# Mutating a helical minibinder against an AAA+ lid domain

A binder at this site must cover exposed nonpolar side chains while accommodating the charged groups around them. The target is an AAA ATPase AAA+ lid domain-containing protein from Euteleostomi, and the starting binder is a 94-residue miniprotein. All structures and effects on binding described here are computed predictions, not measurements.

Target sequence: MGQREQILKLILENESVDHSVNLVDVSRETDGFSGSDLREMCRDAALLCVRDFVHAQNDSPTEDFIRPIHQSDLQKAVGKMKKSKMAGGHGGLLHAALD

Starting binder: SSADEERERAARKAIRFLKRQLKDNPAAEKYLRRLERLVRKIKEAADAGASEDEIYEYELRFLRLFEKVLRKFGVTSIAARALAEIIAEILKIQ

Folding the sequences together gives this model.
């Protein structure tokens, strides 16, 4: 079992995660990510769930809970991190500045 | 106003989250009542035309008490901390 998959399991151990989430796929998509990157990713995925909760239009007190993290939340978080890494590493080449 | 309604809704959702997390913990009941009282004070102050600074002070007290409850009762998941962040964001939109 890959090291990044184990890190993801540890980060998410106390979170509500949908049963269909495939962390093997997430680990395959995150080549080169540090443990810190993976933590930020999982935080971003959880934020999507919490934003849905806060902004939900239905005012049903008996059904008011934060939905589990789904594969799509993690996929969005992976995509965001990849864009951030590309801008920091490769996007700098669009610019004469070496800073 | 619409911003006042959004703040109140977010604060009440935060309280409902804590009630669900702590439903079997009678020690939490007094803190939940204090959070509810703060929401009522914020609404009453807004309805009375209180200054934004006065309302902000009550909102800050709400957020700090909410965060204290999370720590005191061990509600420390990523989702719980993200909720505190979003509440702080909404309250500061004022």
């Amino acid at each position: 079992m890959g090291q990044r998959e184990q890190i993801l399991k540890l980060i998410l151990e106390n979170e509500s995660v949908d049963h269909s989430v495939n962390l093997v796929d997430v680990s395959r998509e995150t080549d080169g990510f540090s443990g810190s990157d993976l933590r930020e990713m999982c935080r971003d995925a959880a934020l999507l769930c919490v934003r849905d909760f806060v902004h939900a239009q239905n005012d049903s007190p008996t059904e008011d809970f934060i939905r589990p993290i789904h594969q799509s939340d993690l996929q969005k978080a992976v995509g965001k991190m990849k864009k951030s890494k590309m801008a920091g590493g490769h996007g700098g080449l669009l610019h004469a500045a070496l800073d | 106003s619409s911003a006042d309604e959004e703040r109140e809704r977010a604060a009440r959702k935060a309280i409902r989250f804590l009630k669900r997390q702590l439903k079997d913990n009678p020690a939490a009941e007094k803190y939940l009542r204090r959070l509810e009282r703060l929401v009522r004070k914020i609404k009453e102050a807004a309805d009375a035309g209180a200054s934004e600074d006065e309302i902000y002070e009550y909102e800050l007290r709400f957020l700090r008490l909410f965060e204290k409850v999370l720590r005191k009762f061990g509600v420390t998941s990523i989702a719980a901390r993200a909720l505190a962040e979003i509440i702080a964001e909404i309250l500061k939109i004022q």

Binder helix 4 lies along the target helix bearing Arg43, Leu47 and Val50, while binder helix 1 meets target Phe53 and the loop that follows it. Each step modifies the best design so far and is compared with it. Mutations are always in the binder, and the residues they contact belong to the target.

## Step 1. Phe17Met

Phe17, in helix 1, rests against target Phe53 and Ile66. With methionine here, the modelled interaction gets much weaker, and the starting design is kept. Met17 only grazes those residues, which suggests that a flexible chain cannot replace the broad face of an aromatic ring.

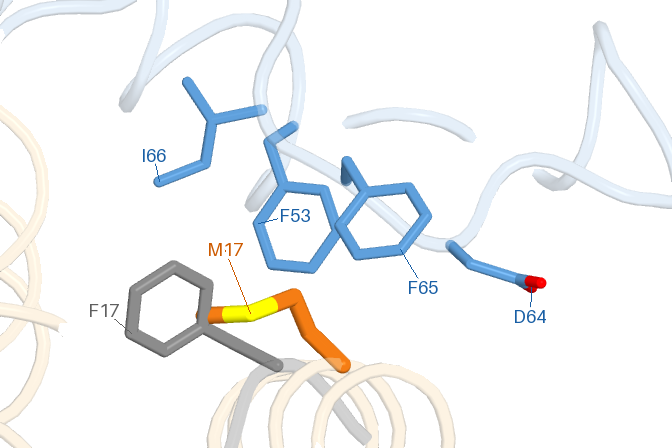
Phe17Met near target Phe53 and Ile66, with the old side chain in gray, the new one in orange and target residues in blue. Only one of the repeated predictions is pictured each time, with dashes for its possible hydrogen bonds; the text follows the consensus of the predictions, so the two can differ.

## Step 2. Ala82Leu

Ala82, in helix 4, touches target Leu47 and Val50. The predicted effect of leucine is positive, and the mutation is carried forward. Leu82 contacts Arg43, Ala46 and Leu47, probably burying more of the target helix, although binder Ile78 loses its contact with Ala46.

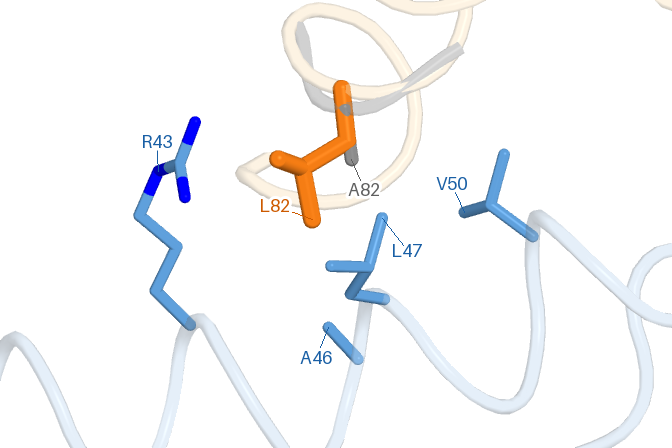
Ala82Leu beside target Arg43, Ala46, Leu47 and Val50.

## Step 3. Lys13Leu

Lys13, in helix 1, lies against target Phe53 and Val54 and hydrogen-bonds to the Phe53 backbone. The leucine variant scores below the best design so far and is dropped. Leu13 retains the nonpolar contacts but cannot make the hydrogen bond, a loss that may matter when little else compensates.

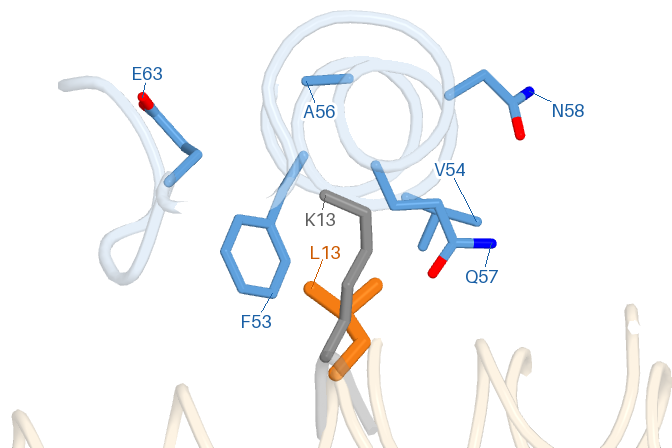
Lys13Leu with target Phe53, Val54 and the adjoining loop.

## Step 4. Phe17Leu/Leu82Tyr

Phe17 covers target Phe53 and Ile66, and Leu82 covers Arg43, Ala46 and Leu47. Predicted binding is greatly reduced, so neither mutation is kept. The binder can no longer be placed reliably on the target. Losing the Phe17 ring is a plausible cause given step 1, but the tyrosine may also contribute.

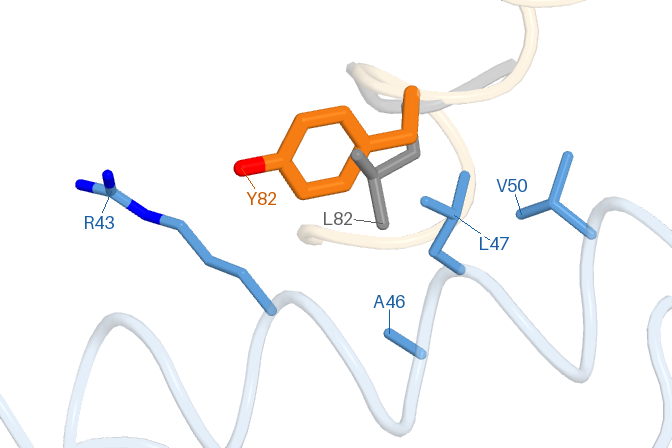
Leu82Tyr near target Arg43, Ala46, Leu47 and Val50.

## Step 5. Leu82Glu

Leu82 sits against target Arg43, Ala46 and Leu47. Glutamate is expected to reduce affinity and is not adopted. Glu82 forms a salt bridge with Arg43 but gives up Ala46 and Leu47, and the ion pair apparently does not repay the lost nonpolar contact.

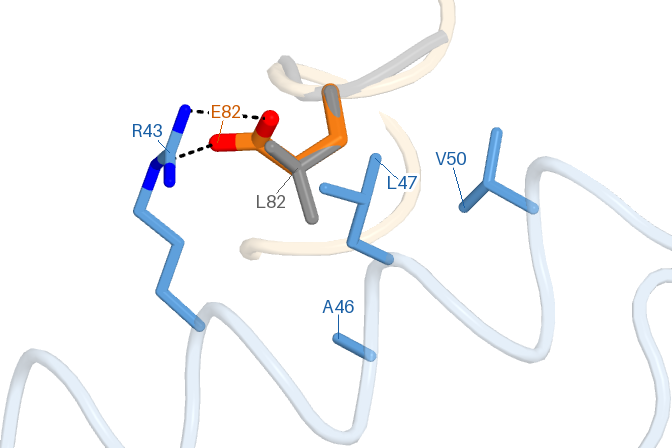
Leu82Glu alongside target Arg43, Ala46 and Leu47.

## Step 6. Arg16Ile/Leu82Arg

Arg16, in helix 1, forms a salt bridge with target Asp64, while Leu82 contacts Arg43, Ala46 and Leu47. The modelled interaction gets stronger, and both mutations are carried forward. Ile16 still touches Asp64, without the ion pair. Arg82 lies along Arg43 and Leu47 and hydrogen-bonds to the Arg43 backbone, which may offset the closeness of the positive charges. Binder Ile78 also regains Ala46. Neither mutation can be credited alone.

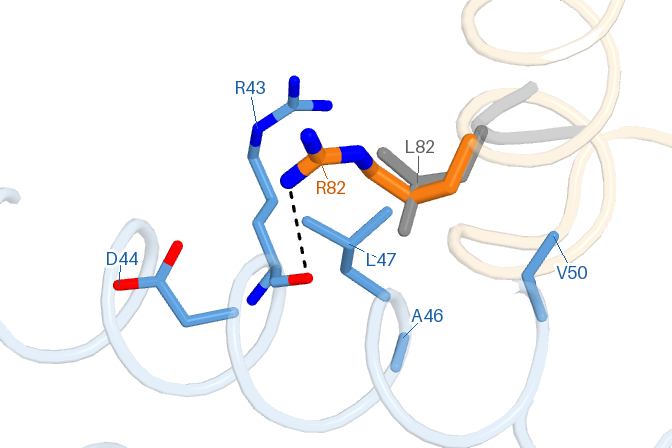
Leu82Arg with target Arg43, Asp44 and Leu47.

## Step 7. Ile78Leu

Ile78, in helix 4, fits against target Glu15, Arg43 and Ala46, and its backbone hydrogen-bonds to Glu15. Predicted binding is reduced with leucine, so isoleucine stays. Leu78 preserves the hydrogen bond but exchanges Ala46 for Cys42. Since the residues are isomers, the difference probably reflects shape.

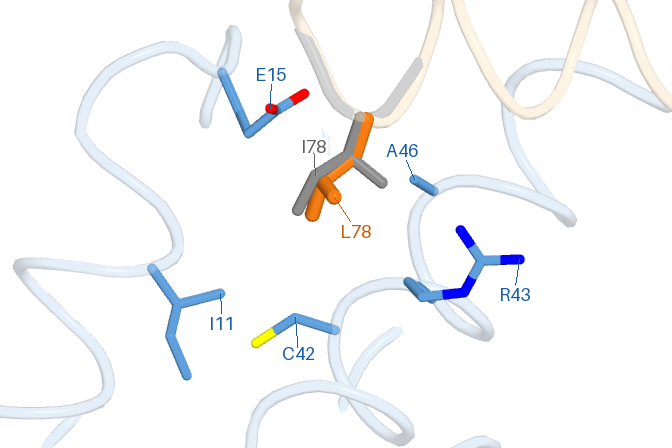
Ile78Leu among target Glu15, Cys42, Arg43 and Ala46.

## Step 8. Glu89Ala

Glu89, in helix 4, pairs with target Arg51 in the starting design but has no persistent partner by this stage. Alanine leaves predicted binding essentially unchanged and is not retained. It makes no lasting contact either, consistent with a peripheral position.

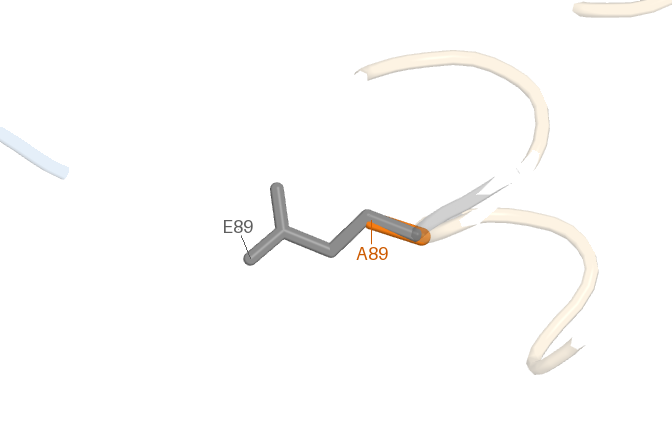
Glu89Ala, with no target residue near enough to be drawn.

## Step 9. Lys13Pro

Lys13 touches target Phe53 and Val54 and now hydrogen-bonds to the backbones of Phe53 and Glu63. The proline variant scores level with the best design so far, and lysine stays. Pro13 lacks those hydrogen bonds, but it joins binder Arg12 and Ile16 in contacting Gln57, while helix 4 loses some contact with Phe53 and Val54. The new loop contacts may supply compensation that leucine did not.

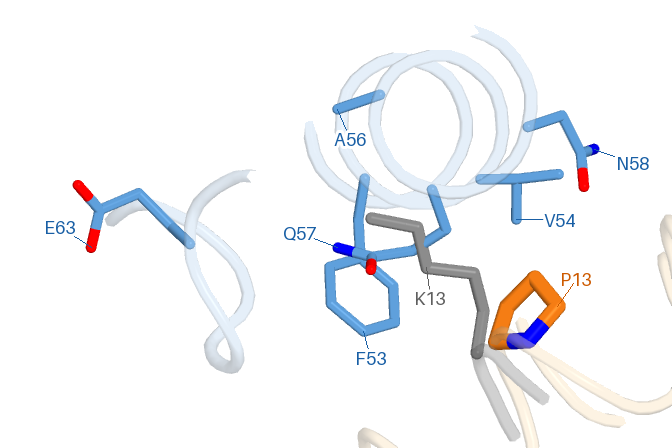
Lys13Pro near target Phe53, Val54, Gln57 and Glu63.

## Step 10. Ile78His

Ile78 occupies the space bounded by target Glu15, Arg43 and Ala46. The predicted effect of histidine is strongly negative, and it is discarded. No dependable binding arrangement emerges, so contacts cannot explain the result, though a polar ring may be costly to bury here.

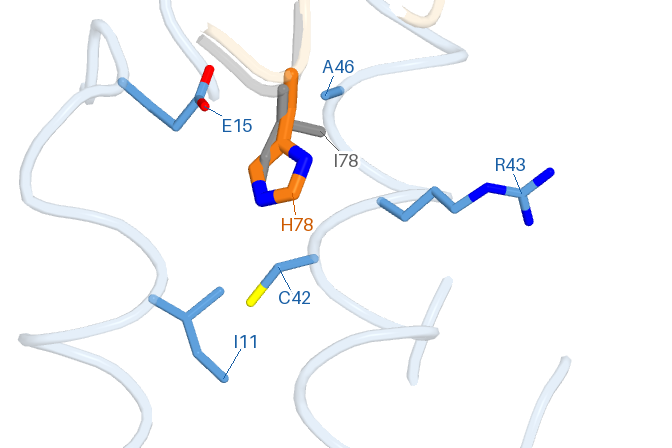
Ile78His with target Ile11, Glu15, Cys42, Arg43 and Ala46.

## Step 11. Ile16Arg/Ile78Leu

Ile16 touches target Asp64, and Ile78 contacts Glu15, Arg43 and Ala46. This pair scores far below the best design so far and is set aside. Arg16 restores the Asp64 salt bridge, while Leu78 touches Glu15 and Cys42 but neither Arg43 nor Ala46. The loss exceeds that of Ile78Leu alone, suggesting that Arg16 is unfavorable in this combination despite its ion pair.

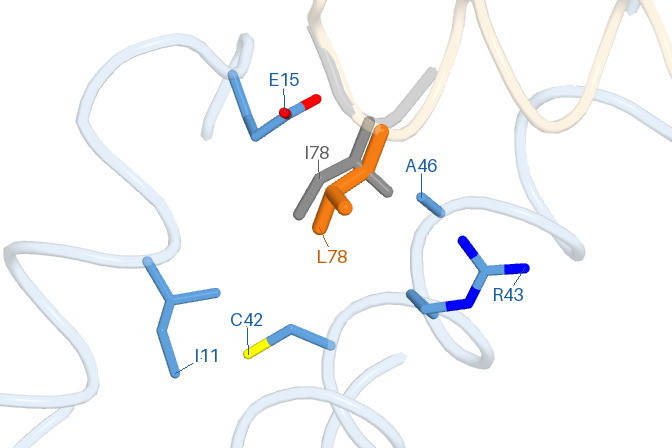
Ile78Leu near target Glu15, Cys42, Arg43 and Ala46.

## Step 12. Arg20Val

Arg20, in helix 1, leans on target Phe65. Valine is expected to have little effect on affinity and is not kept. Val20 no longer reaches Phe65 and only brushes Asp64, so the original contact seems dispensable.

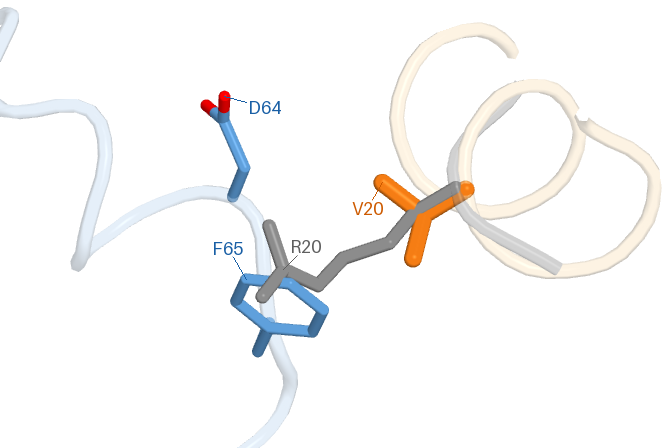
Arg20Val beside target Asp64 and Phe65.

## Step 13. Ile86Val

Ile86, in helix 4, contacts target Leu47, Val50, Arg51 and Val54. Predicted binding is improved with valine, which is carried forward. Val86 touches only Val50 and Val54, and binder Arg81 no longer sits close to the like-charged target Arg43. The smaller side chain may let the helix settle more comfortably, although the contacts do not establish this.

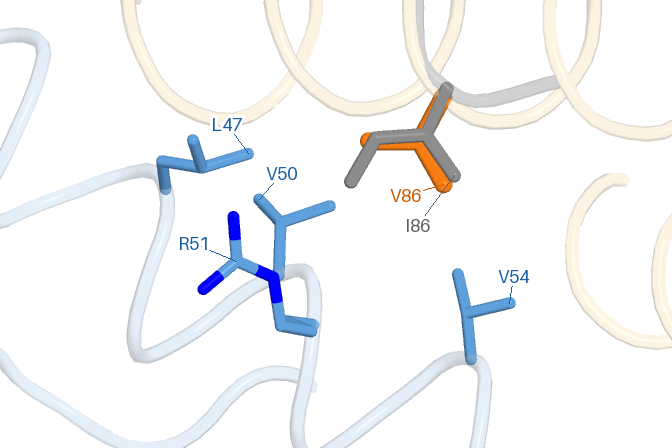
Ile86Val facing target Leu47, Val50, Arg51 and Val54.

## Step 14. Ile16Lys

Ile16 now rests on target Phe53 and Asp64. With lysine, the modelled interaction is about as strong as before, and isoleucine remains. Lys16 forms salt bridges with Glu63 and Asp64 but leaves Phe53, so the polar gain and nonpolar loss may cancel.

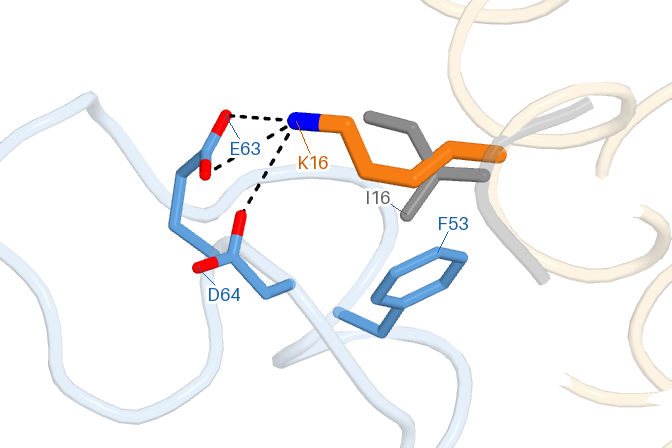
Ile16Lys with target Phe53, Glu63 and Asp64.

## Step 15. Leu83Ile

Leu83, in helix 4, nestles against target Val50 and Phe53. Isoleucine is expected to reduce affinity sharply and is rejected. Ile83 keeps Val50 but contacts Ile66 in place of Phe53. Branching closer to the backbone probably spoils the fit against the aromatic ring.

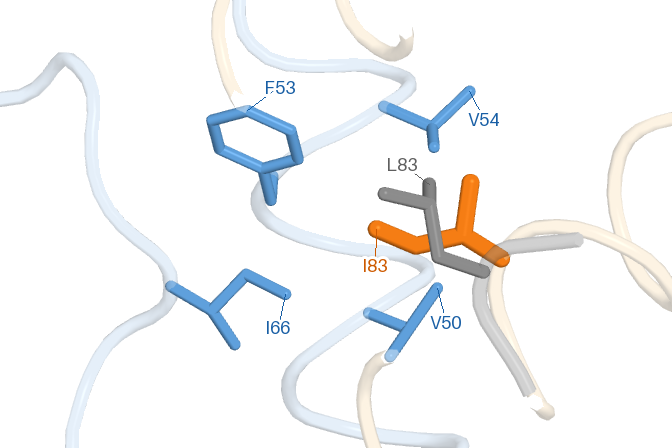
Leu83Ile among target Val50, Phe53, Val54 and Ile66.

## Step 16. Arg20Tyr

Arg20 lies against target Phe65. The predicted effect of tyrosine is neutral, and arginine is retained. Tyr20 makes the same contact, and together with step 12 this suggests a tolerant position at the rim of the interface.

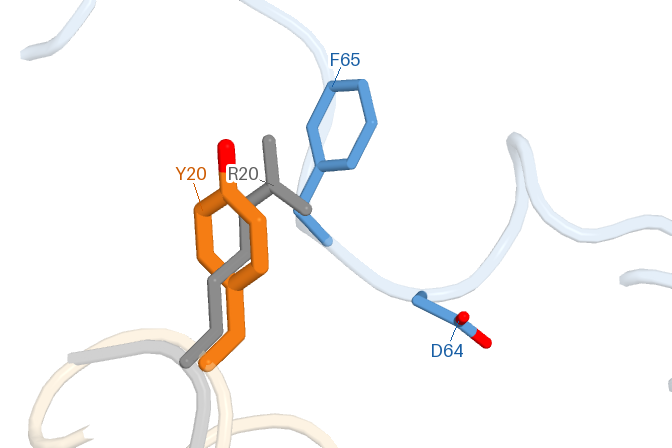
Arg20Tyr next to target Asp64 and Phe65.

## Step 17. Gln21Glu

Gln21, in helix 1, has no consistent contact with the target. Predicted binding is about the same with glutamate, which is not adopted. Glu21 also finds no partner, so the added charge probably has little to act on.

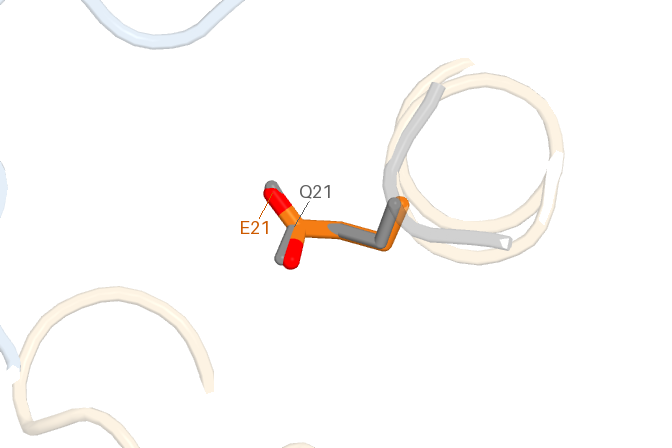
Gln21Glu, with no target residue within drawing range.

## Step 18. Ile78Phe

Ile78 contacts target Glu15, Arg43 and Ala46. The phenylalanine variant scores on a par with the best design so far, and isoleucine stays. Phe78 leaves Ala46 but extends to Ile11, Arg39 and Cys42. Binder Arg82 gains a salt bridge with target Asp44, whereas binder Ala79 loses its backbone hydrogen bond to Glu15 and binder Arg81 approaches the like-charged Arg39. These gains and losses appear to balance.

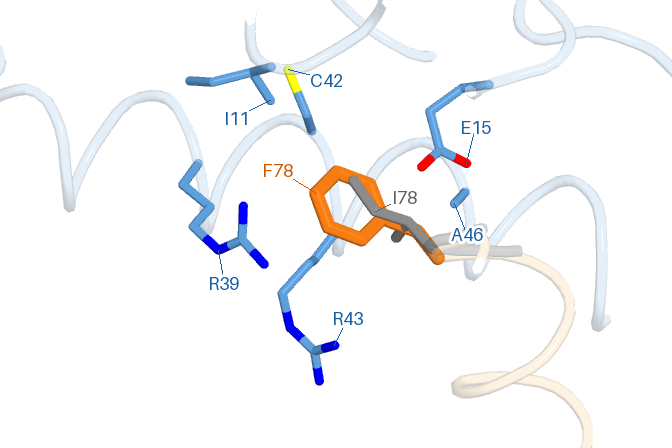
Ile78Phe with target Ile11, Glu15, Arg39, Cys42, Arg43 and Ala46.

## Step 19. Arg82Phe/Glu85Arg

Arg82 lies along target Arg43 and Leu47 and hydrogen-bonds to the Arg43 backbone, while Glu85, also in helix 4, forms a salt bridge with Arg43. The modelled interaction becomes far weaker, and both mutations are dropped. Phe82 contacts Arg43, Leu47 and Val50, but Arg85 has no stable partner. Losing both polar links to Arg43 is a likely cause, though the two mutations cannot be separated.

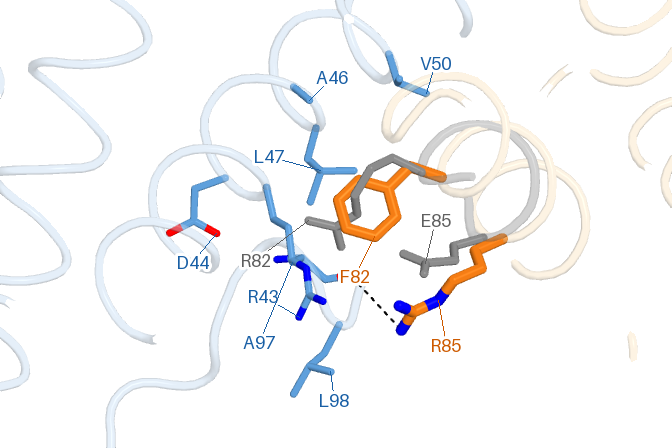
Arg82Phe/Glu85Arg near target Arg43, Asp44, Leu47 and Val50.

## The final design

The best design overall is that of step 13, which differs from the start by Arg16Ile/Ala82Arg/Ile86Val. Its predicted binding is greatly improved over the starting design, and its interface is modelled with confidence.

Final binder: SSADEERERAARKAIIFLKRQLKDNPAAEKYLRRLERLVRKIKEAADAGASEDEIYEYELRFLRLFEKVLRKFGVTSIAARRLAEVIAEILKIQ

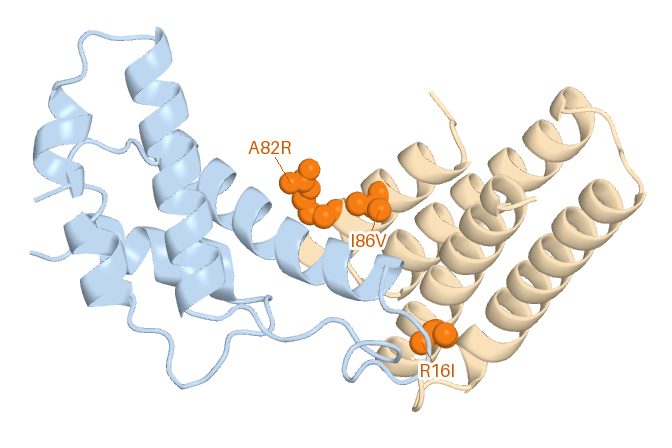
The final complex, with the target in pale blue, the binder in pale orange and side chains that differ from the start as orange spheres.

## What the predictions favor at this site

The predictions favor a closely fitted nonpolar core on target Val50, Phe53, Val54 and Ile66. In the binder, this means an aromatic ring at position 17, leucine at 83 and the compact valine at 86. Position 78 suits isoleucine or phenylalanine, with the backbone of residues 78 and 79 hydrogen-bonding to target Glu15 in the final design.

Around target Arg43 and Leu47, the favored arrangement has a side chain at 82 that covers both, such as leucine or arginine, with Glu85 pairing with Arg43. Lysine suits position 13, although proline is tolerated, and isoleucine and lysine perform alike at 16. Positions 20, 21 and 89 are insensitive to the substitutions tried.

The predictions disfavor methionine at 17, leucine at 13, leucine or histidine at 78, isoleucine at 83, glutamate at 82 and the joint removal of the polar links to Arg43. An added salt bridge does not by itself improve predicted binding, and even a swap between isomeric side chains can weaken the modelled interaction.